# Exploring an antibody interface with an ankyrin repeat protein

The target was an ankyrin repeat domain-containing protein from Nocardiaceae: MTEPTPSDLTALRARAAGGDQDAIDELVEQGTVDDLRSLAAAGNSDAVDMLVERAGEREDRDELQRLAAGGSQDAADILEELDG

The starting antibody Fv, numbered sequentially along each chain, was: VH: QVQLVQSGAEVKKPGASVKVSCKASGYNLNEDVIHWVRQAPGQRLEWMGDIDFGNGKAGYNQKFKGRVTITRDTSASTAYMELSSLRSEDTAVYYCARSRYYAFASWGQGTLVTVSS VL: DIVMTQSPLSLPVTPGEPASISCRSRQSLLRRNGKTYLAWYLQKPGQSPQLLIYKVSNRASGVPDRFSGSGSGTDFTLKISRVEAEDVGVYYCFQRRGRSLTFGGGTKLEIK

The two are predicted to dock like this:
């Protein structure tokens, strides 16, 4: 599994800003949390799912609670599992 | 490219403690969780606990409750695992690993800890 | 803790032949988001484990395409389409849910 470089992300952001759906999809998979938040704010549901996934992996209860309050049942489920 | 380099092998007596280090190089760990996994001779891998490197919050496998402490030093890019009240069954290779996609994507080279009387 | 069971425990294979390794969980690993966090590792003799497959079917970087993963729910399979000598080692499945991070018992692949 290879980490993207800063240059790789810069190129993806430029293509995504131009509306390239393949770049948007790749940015969901490889972007930073800030990239995901921007995409989520623009209505990208895959970005919301990825935010929940990463918060769960980090066991970030504060972020999971915010995502659950925003309507993510997934985030709520993860919180329950961390408490069990 | 992330590399995890662990401290060298240890020989300990029962009742002692051991502290294994895991230094990350070539990457900033602030958004990573570092896990500790051990493997006794001929046995399966066993998760011990983890630490969020950015905020220092650790989580533990209940099997080791009270005996394991996981910490980190951000300025040294190093995580630590300390196991106390050692027993002969704690003889194992101890690994640190970096998590991504709920999987251990990068592993340290392992640290053999031998507990013998 | 979610118990993970592998079969077979030992798998002798003739070079060039396919291999198949089974992993079963005691409860479904399917999550509400449609994802399953099931991974496979290879531990070659004298080495650290290495990630082969994550999320059931995704090959990790640098893993040859002769390795593939499949399955859902409680039943998962790792396949090697054509076994090479370098594939010798112990294969482990792994799952994570909450604080349950559990490995299978391992399958030792060896050349016969």
């Amino acid at each position: 599994m290879t980490e993207p470089t800063p240059s790789d992300l810069t190129a993806l952001r430029a293509r995504a800003a131009g509306g390239d759906q393949d770049a948007i999809d790749e940015l969901v998979e490889q972007g930073t949390v800030d990239d995901l938040r921007s995409l989520a704010a623009a209505g990208n549901s895959d970005a919301v799912d990825m935010l929940v996934e990463r918060a769960g992996e980090r066991e970030d209860r504060d972020e999971l609670q915010r995502l659950a309050a925003g309507g993510s049942q997934d985030a709520a489920d993860i919180l329950e599992e961390l408490d069990g | 490219q992330v590399q995890l380099v662990q401290s060298g092998a240890e020989v300990k007596k029962p009742g002692a403690s051991v502290k294994v280090s895991c230094k990350a190089s070539g990457y900033n760990l602030n958004e990573d969780v570092i896990h500790w996994v051990r493997q006794a001779p001929g046995q399966r891998l066993e998760w011990m606990g983890d630490i969020d490197f950015g905020n220092g919050k650790a989580g533990y496998n209940q099997k080791f409750k009270g005996r394991v402490t996981i910490t980190r030093d951000t300025s040294a890019s190093t995580a630590y695992m300390e196991l106390s009240s050692l027993r002969s069954e704690d003889t194992a290779v101890y690994y640190c690993a970096r998590s991504r996609y709920y999987a251990f994507a990068s592993w340290g080279q392992g640290t053999l800890v031998t507990v013998s009387s | 803790d979610i118990v993970m069971t592998q079969s077979p425990l030992s798998l002798p294979v003739t070079p060039g032949e396919p291999a198949s390794i089974s992993c079963r969980s005691r409860q479904s690993l399917l999550r509400r988001n449609g994802k399953t966090y099931l991974a496979w590792y290879l531990q070659k003799p004298g080495q650290s484990p290495q990630l082969l497959i994550y999320k059931v079917s995704n090959r990790a970087s640098g893993v040859p395409d002769r390795f593939s993963g499949s399955g859902s729910g409680t039943d998962f399979t790792l396949k090697i389409s054509r076994v090479e000598a370098e594939d010798v080692g112990v294969y482990y499945c792994f799952q994570r849910r909450g604080r349950s991070l559990t490995f299978g018992g391992g399958t030792k692949l060896e050349i016969k």

All structures and changes in binding described here came from computation, and none was measured.

## Step 1: VH 52 and 102, VL 97

VH Asp52His/Tyr102Ile with VL Arg97Leu gave a far poorer predicted binder than the starting design, which remained the parent. Originally, VH Asp52 and VL Arg97 formed salt bridges with target Arg58 and Glu81, respectively, while VH Tyr102 lay against target Glu53, Gly56 and Glu57. The variant could not be placed reliably, perhaps because two charge pairs and an aromatic ring went at once.

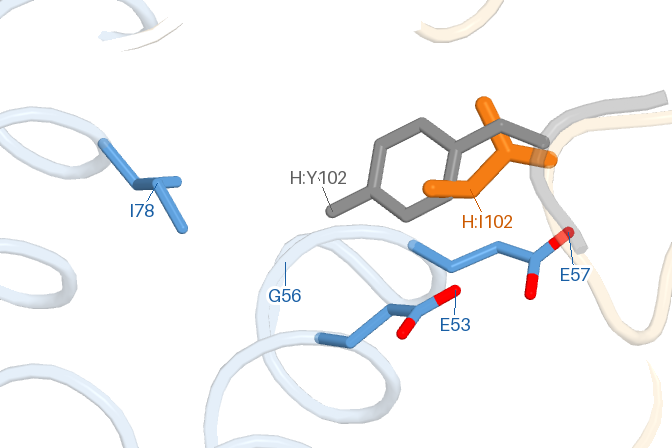
VH Tyr102Ile laid onto the parent's pose near target Glu53, Gly56, Glu57 and Ile78, with the old side chain gray, the new one orange and target residues blue. These views use one predicted model apiece and draw its polar contacts as dashes; only those that persist from model to model count as bonds in the text.

## Step 2: VH 52, VL 32

With VH Asp52Glu and VL Arg32His, the modelled interface deteriorated sharply, and the parent stayed. The longer glutamate reached target Arg54 as well as Arg58, but the mostly neutral histidine traded a salt bridge with target Asp77 for contact with Gln73. The antibody also shifted, losing the backbone hydrogen bonds from VH 100–102 to target Glu57. Those losses probably outweighed the gains.

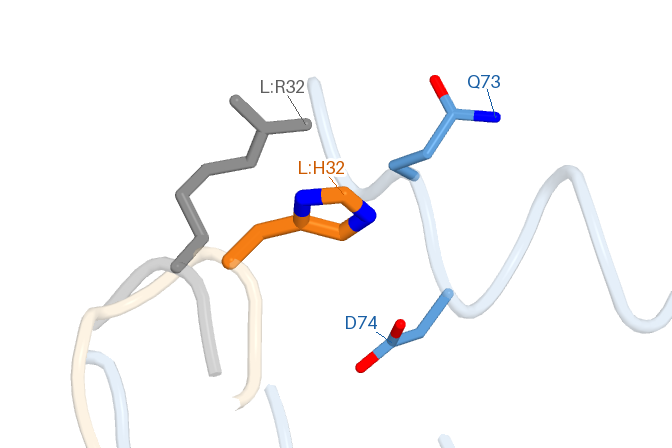
VL Arg32His near target Gln73 and Asp74, with the parent laid onto the new pose.

## Step 3: VH 31 and 52

VH Glu31Tyr/Asp52Phe was computed to be highly unfavorable and was dropped. In the parent, VH Glu31 grazed target Arg58 and VH Asp52 paired with its charge. No dependable pose emerged, but the result suggested that aromatic rings were poor substitutes for acids beside this arginine.

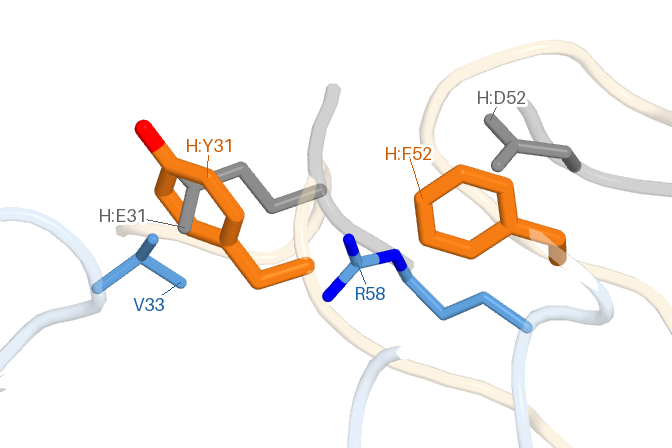
VH Glu31Tyr/Asp52Phe with target Val33 and Arg58.

## Step 4: VH 31, VL 55

Combining VH Glu31Pro with VL Lys55Asn produced a much poorer predicted binder, so neither was kept. VH Glu31 had only brushed target Arg58, whereas VL Lys55 had formed a salt bridge with target Glu53. The variant's placement was uncertain; either the missing positive charge or proline's constraint on CDR-H1 could have been responsible.

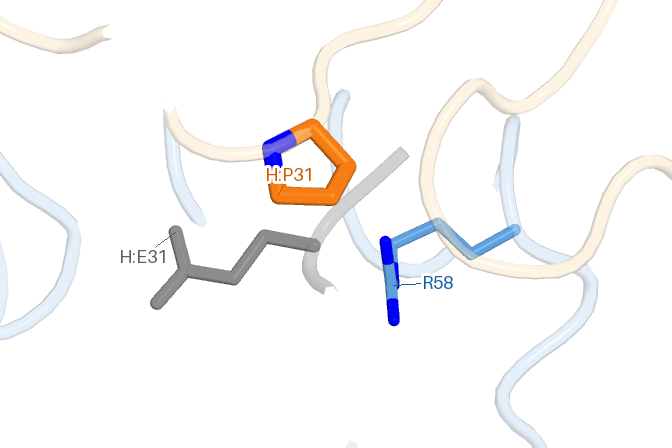
VH Glu31Pro with target Arg58.

## Step 5: VH 102 and 103, VL 99

VH Tyr102Arg/Ala103Pro and VL Arg99Ser made the modelled interface deteriorate greatly and were discarded. In a shifted pose, VH Arg102 left the tyrosine's site around target Glu57 to pair with target Asp25. VH Pro103 lost alanine's faint contact with target Glu57, and VL Ser99 gave up a salt bridge to target Glu59. With so many acids on the target, a new arginine may have drawn the loop elsewhere.

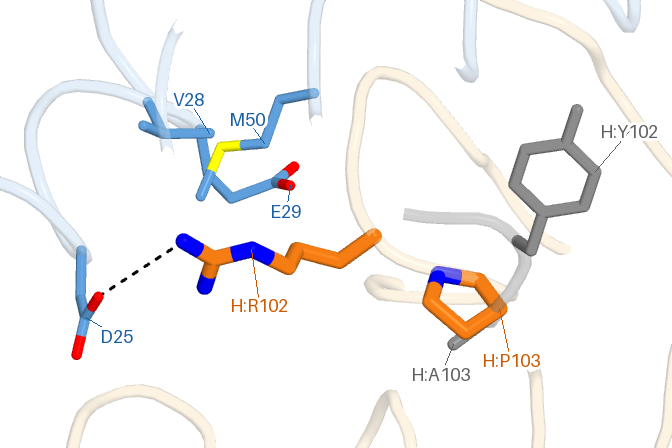
VH Tyr102Arg/Ala103Pro near target Asp25, Val28, Glu29 and Met50, with the parent laid onto the new pose.

## Step 6: VH 54 and 101, VL 32

VH Gly54Leu/Tyr101His with VL Arg32Lys gave a better predicted binder, which became the parent. VH Tyr101 had rested against target Met1 and bonded through its backbone to Glu57. In the new pose, histidine hydrogen-bonded to target Glu29 and Glu53 and leaned on Met50. Its compact ring, with two nitrogens, plausibly suited a site between acids. VL Lys32 moved its salt bridge from target Asp77 to Glu80 and also contacted Glu81, while VH Leu54 just reached target Arg58.

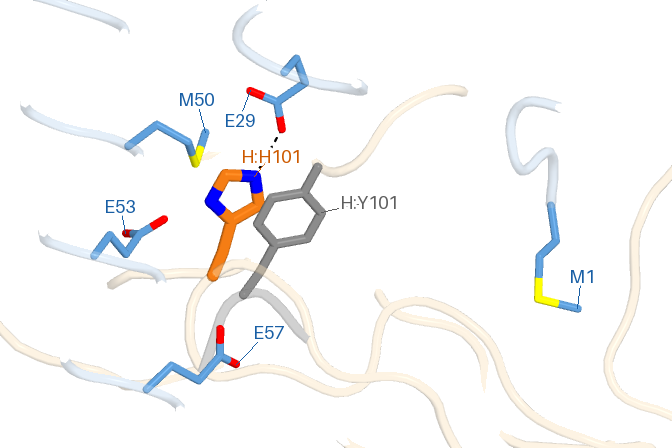
VH Tyr101His with target Met1, Glu29, Met50, Glu53 and Glu57.

## Step 7: VH 28, 101 and 105

VH Asn28Thr/His101Asn/Ala105Val was computed to be strongly unfavorable, leaving the parent in place. VH Asn101 kept the hydrogen bond to target Glu29 but lost Glu53 and Met50. The pose moved, breaking a salt bridge between VH Glu31 and target Arg54. VH Val105 picked up target Met1, and VH 28 made no lasting contact either way, so losing histidine's reach seemed the likeliest cause.

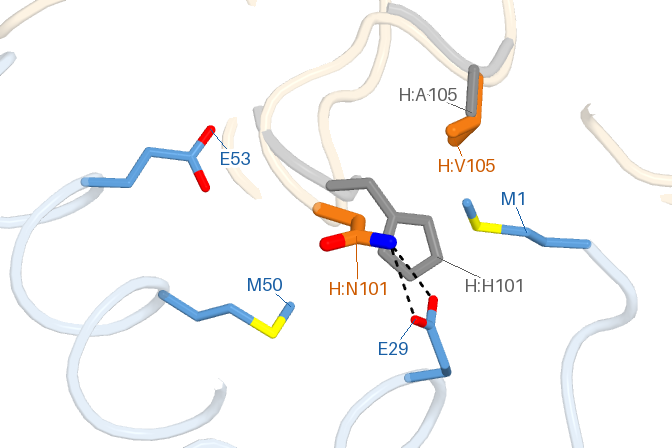
VH His101Asn/Ala105Val near target Met1, Glu29, Met50 and Glu53, with the parent laid onto the new pose.

## Step 8: VH 99 and 106

After VH Ser99Asn/Ser106His, the modelled interface deteriorated severely, and both changes were dropped. VH Ser99 had hydrogen-bonded to target Glu57, while VH Ser106 had no consistent partner. Larger side chains may have crowded that bond or reshaped CDR-H3, though there was no reliable pose to check.

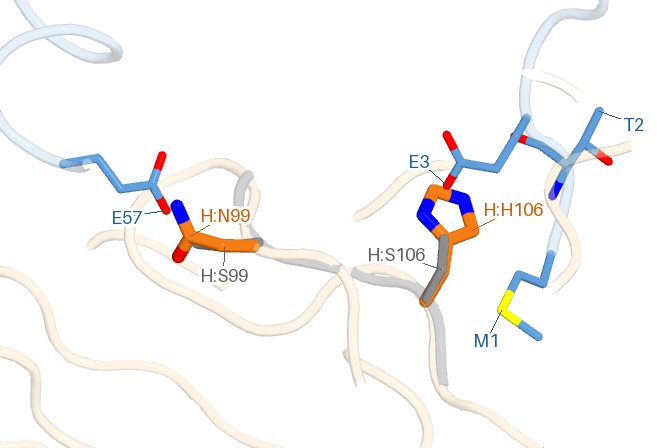
VH Ser99Asn/Ser106His laid onto the parent's pose, with target Met1, Thr2, Glu3 and Glu57.

## Step 9: VH 31, VL 99

With VH Glu31Asp and VL Arg99Lys, the modelled interface improved, and both were carried forward. The shorter acid preserved contacts with target Thr32 and Val33 and the salt bridge to Arg54, adding a backbone hydrogen bond to that arginine. Neighboring VH Asp32 also gained a salt bridge to it, although VH Arg98 lost one to target Glu3. Since VL 99 only skimmed target Glu59 before and after, a closer fit around target Arg54 was the more plausible explanation.

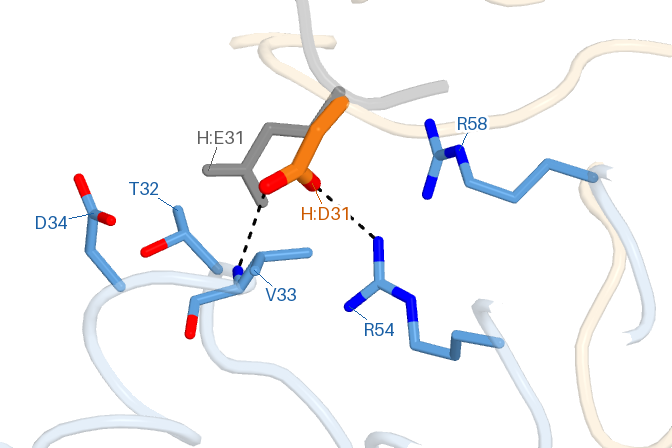
VH Glu31Asp with target Thr32, Val33, Asp34, Arg54 and Arg58.

## Step 10: VH 27, 98 and 102

VH Tyr27Asn/Arg98His/Tyr102Arg was a far poorer predicted binder and was set aside. VH 27 and 98 had made only marginal contacts. VH Tyr102, however, had nestled against target Glu53, Gly56 and Glu57, hydrogen-bonding to the last, and arginine hardly engaged them. As in step 5, a flexible positive side chain apparently could not replace the ring, even among acids.

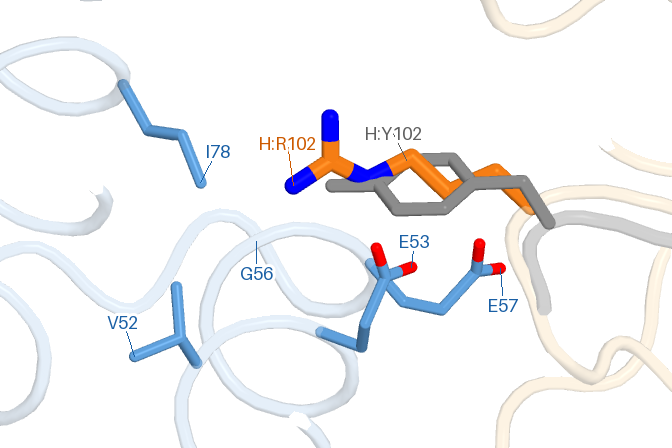
VH Tyr102Arg with target Val52, Glu53, Gly56, Glu57 and Ile78.

## Step 11: VH 28 and 33

VH Asn28Thr/Val33Leu was computed to be roughly neutral, so the parent stayed. Leucine kept valine's contact with target Arg58 and extended to Glu57, while VH 28 still had no stable partner. There seemed to be room for a larger aliphatic side chain at VH 33, with no evident reward.

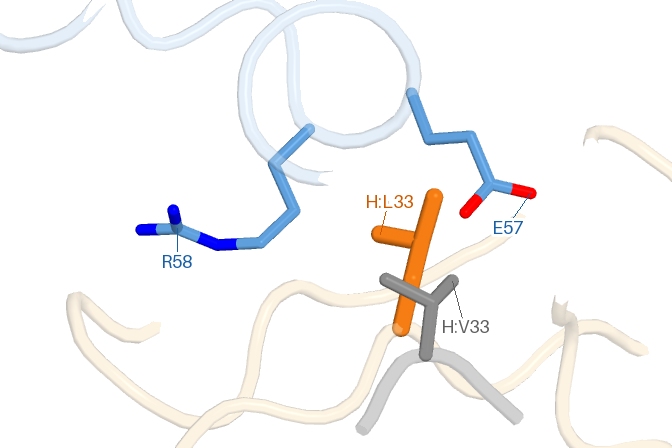
VH Val33Leu with target Glu57 and Arg58.

## Step 12: VH 30 and 105, VL 33

VH Asn30Asp/Ala105Val with VL Asn33Gly was computed to be favorable and became the parent. VL Asn33 had hydrogen-bonded to target Asp74 and touched Ile78; glycine instead bonded through its backbone to target Asp77. Removing the side chain may have let CDR-L1 settle differently.

Neither VH change contacted the target consistently, though indirect effects remained possible. As the pose shifted, VH Gln1 and Tyr27 met target Met1 and Glu3, while VH Asp31 lost target Val33 and its backbone bond to Arg54.

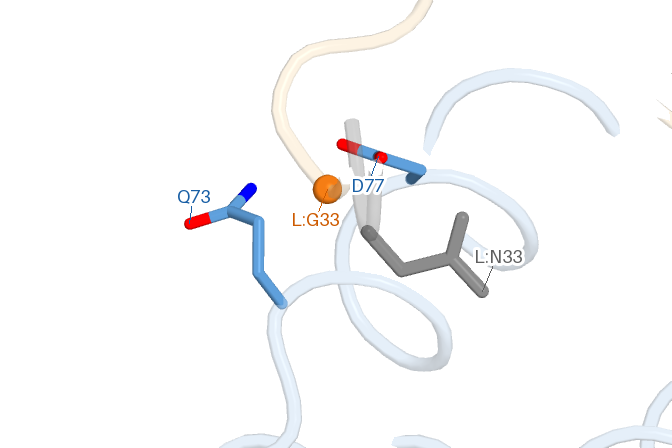
VL Asn33Gly near target Gln73 and Asp77, with the previous parent laid onto the new pose.

## Step 13: VH 102, VL 35 and 37

VH Tyr102Phe and VL Lys35Asn/Tyr37His yielded a much poorer predicted binder and were not retained. Lacking a hydroxyl, phenylalanine lost the hydrogen bond to the target Gly56 backbone and, in an altered pose, lay against Val52, Glu53 and Ile78. VL Asn35 gave up a salt bridge to target Asp49, and VL His37 kept a hydrogen bond to target Asp74 but lost Glu53. Any of these polar losses could have mattered.

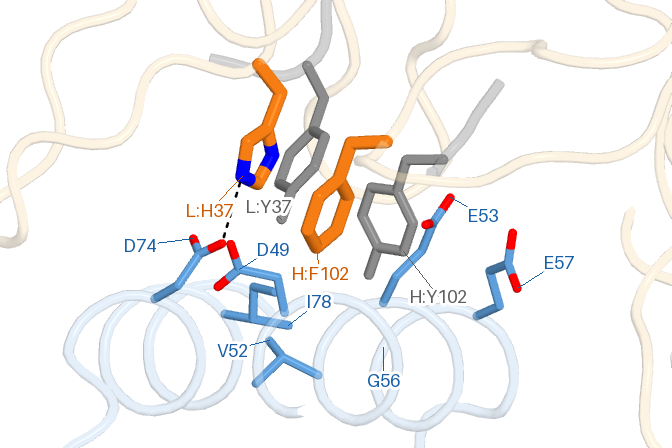
VH Tyr102Phe and VL Tyr37His with target residues including Glu53, Gly56, Asp74 and Ile78.

## Step 14: VH 52, VL 31 and 55

The modelled interface deteriorated with VH Asp52Asn and VL Arg31Lys/Lys55Gln, so the parent was kept. VH Asn52 and VL Gln55 made only hydrogen bonds where there had been salt bridges to target Arg58 and Glu53. VL Arg31 had spanned target Asp74 and Glu81, whereas lysine held Glu81 alone. Both full charges and arginine's broad tip appeared useful.

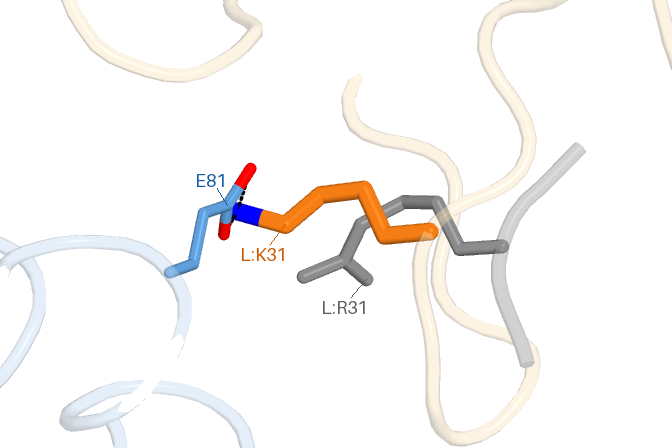
VL Arg31Lys near target Glu81, with the parent laid onto the new pose.

## Step 15: VH 54 and 101, VL 35

VH Leu54Pro/His101Lys with VL Lys35Asn was computed to be very unfavorable and was discarded. VH Lys101 paired with target Glu29 and still touched Met50, but bonded to Glu53 through its backbone instead of its side chain. VL Asn35 replaced the salt bridge to target Asp49 with hydrogen bonds to Asp49 and Asp74, and VH Pro54 lost a glancing contact with target Arg58. These modest differences did not fully explain so large a decline.

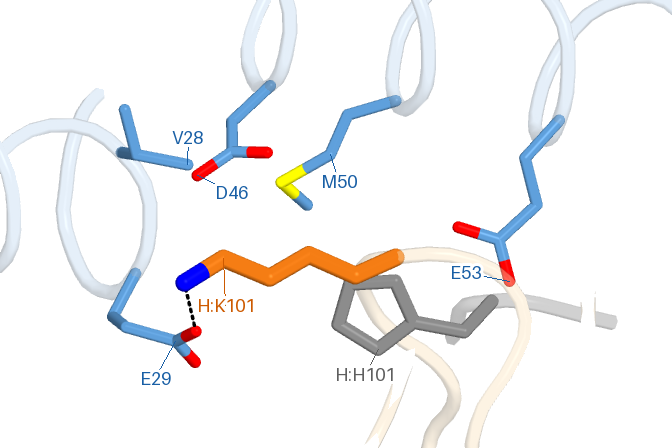
VH His101Lys with target Val28, Glu29, Asp46, Met50 and Glu53.

## Step 16: VH 54 and 100, VL 32

VH Leu54Ile/Arg100His with VL Lys32Arg left predicted binding about the same, and the parent stood. VH His100 removed a positive charge near target Arg54, hydrogen-bonded to Glu29 and touched Met50. VL Arg32 added salt bridges to target Asp77 and Glu80, while VH 54 stayed at the fringe of target Arg58. The contacts did not reveal why these apparent gains brought no benefit.

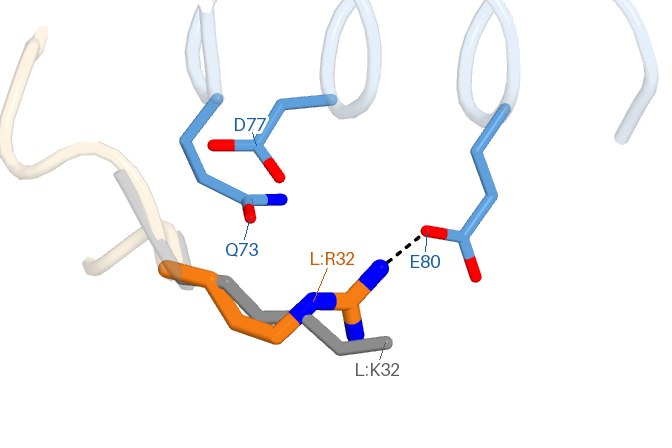
VL Lys32Arg with target Gln73, Asp77 and Glu80.

## Step 17: VL 32, 33 and 99

VL Lys32Arg/Gly33Asn/Lys99Arg, which restored the starting light chain, gave a far poorer predicted binder and was dropped. VL Arg32 and Arg99 gained salt bridges to target Glu80 and Glu59, and VL Asn33 touched target Asp74. However, the pose moved, and VL 32 and 33 lost their backbone hydrogen bonds to target Asp77. Because VL Arg32 was tolerated in step 16, suspicion fell mainly on losing the glycine, although VL 99 could not be excluded.

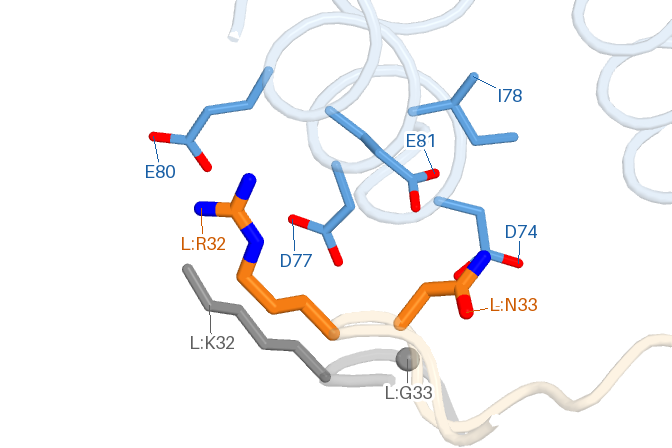
VL Lys32Arg/Gly33Asn near target Asp74, Asp77 and Glu80, with the parent laid onto the new pose.

## What this target wants from a binder

The best design came from step 12 and was a far better predicted binder than the start, with a confidently modelled interface. It carried VH Asn30Asp/Glu31Asp/Gly54Leu/Tyr101His/Ala105Val and VL Arg32Lys/Asn33Gly/Arg99Lys: VH: QVQLVQSGAEVKKPGASVKVSCKASGYNLDDDVIHWVRQAPGQRLEWMGDIDFLNGKAGYNQKFKGRVTITRDTSASTAYMELSSLRSEDTAVYYCARSRHYAFVSWGQGTLVTVSS VL: DIVMTQSPLSLPVTPGEPASISCRSRQSLLRKGGKTYLAWYLQKPGQSPQLLIYKVSNRASGVPDRFSGSGSGTDFTLKISRVEAEDVGVYYCFQRRGKSLTFGGGTKLEIK

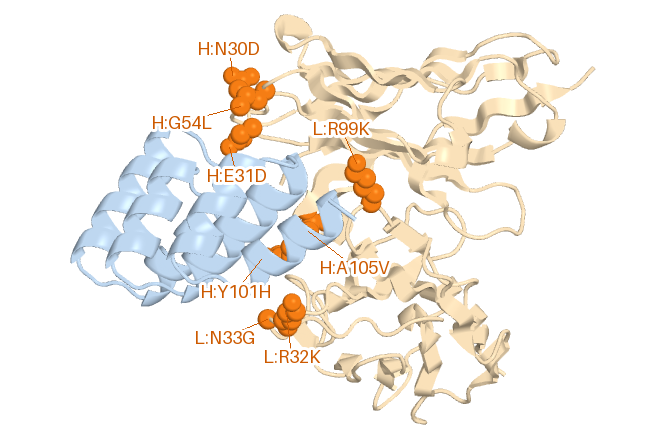
The final complex, with the target pale blue, the binder pale orange and side chains that differ from the start as orange spheres.

Every step combined changes, so preferences at single positions are inferences. In CDR-H3, the predictions favored a small hydrogen-bonding serine at VH 99 for target Glu57, histidine at VH 101 between target Glu29 and Glu53, and tyrosine at VH 102 against target Gly56, Glu57 and Ile78.

Around that center, they favored matching charge locally. Aspartates at VH 31 and 52 met target Arg54 and Arg58. The light chain addressed the target's acids, with VL Arg31 on Asp74 and Glu81, VL Lys35 on Asp49, VL Lys55 on Glu53, VL Arg96 on Glu57 and VL Arg97 on Glu81. VL Tyr37 hydrogen-bonded to target Glu53 and Asp74, and glycine at VL 33 seemed to bring the loop's backbone to target Asp77.

The predictions argued against neutralizing VH 52, VL 35 or VL 55, replacing VH His101 or Tyr102, or enlarging VH Ser99, and every variant with a new loop proline fared badly. Extra salt bridges were no guarantee of progress: the favored design combined complementary charges with well-placed rings and backbone hydrogen bonds.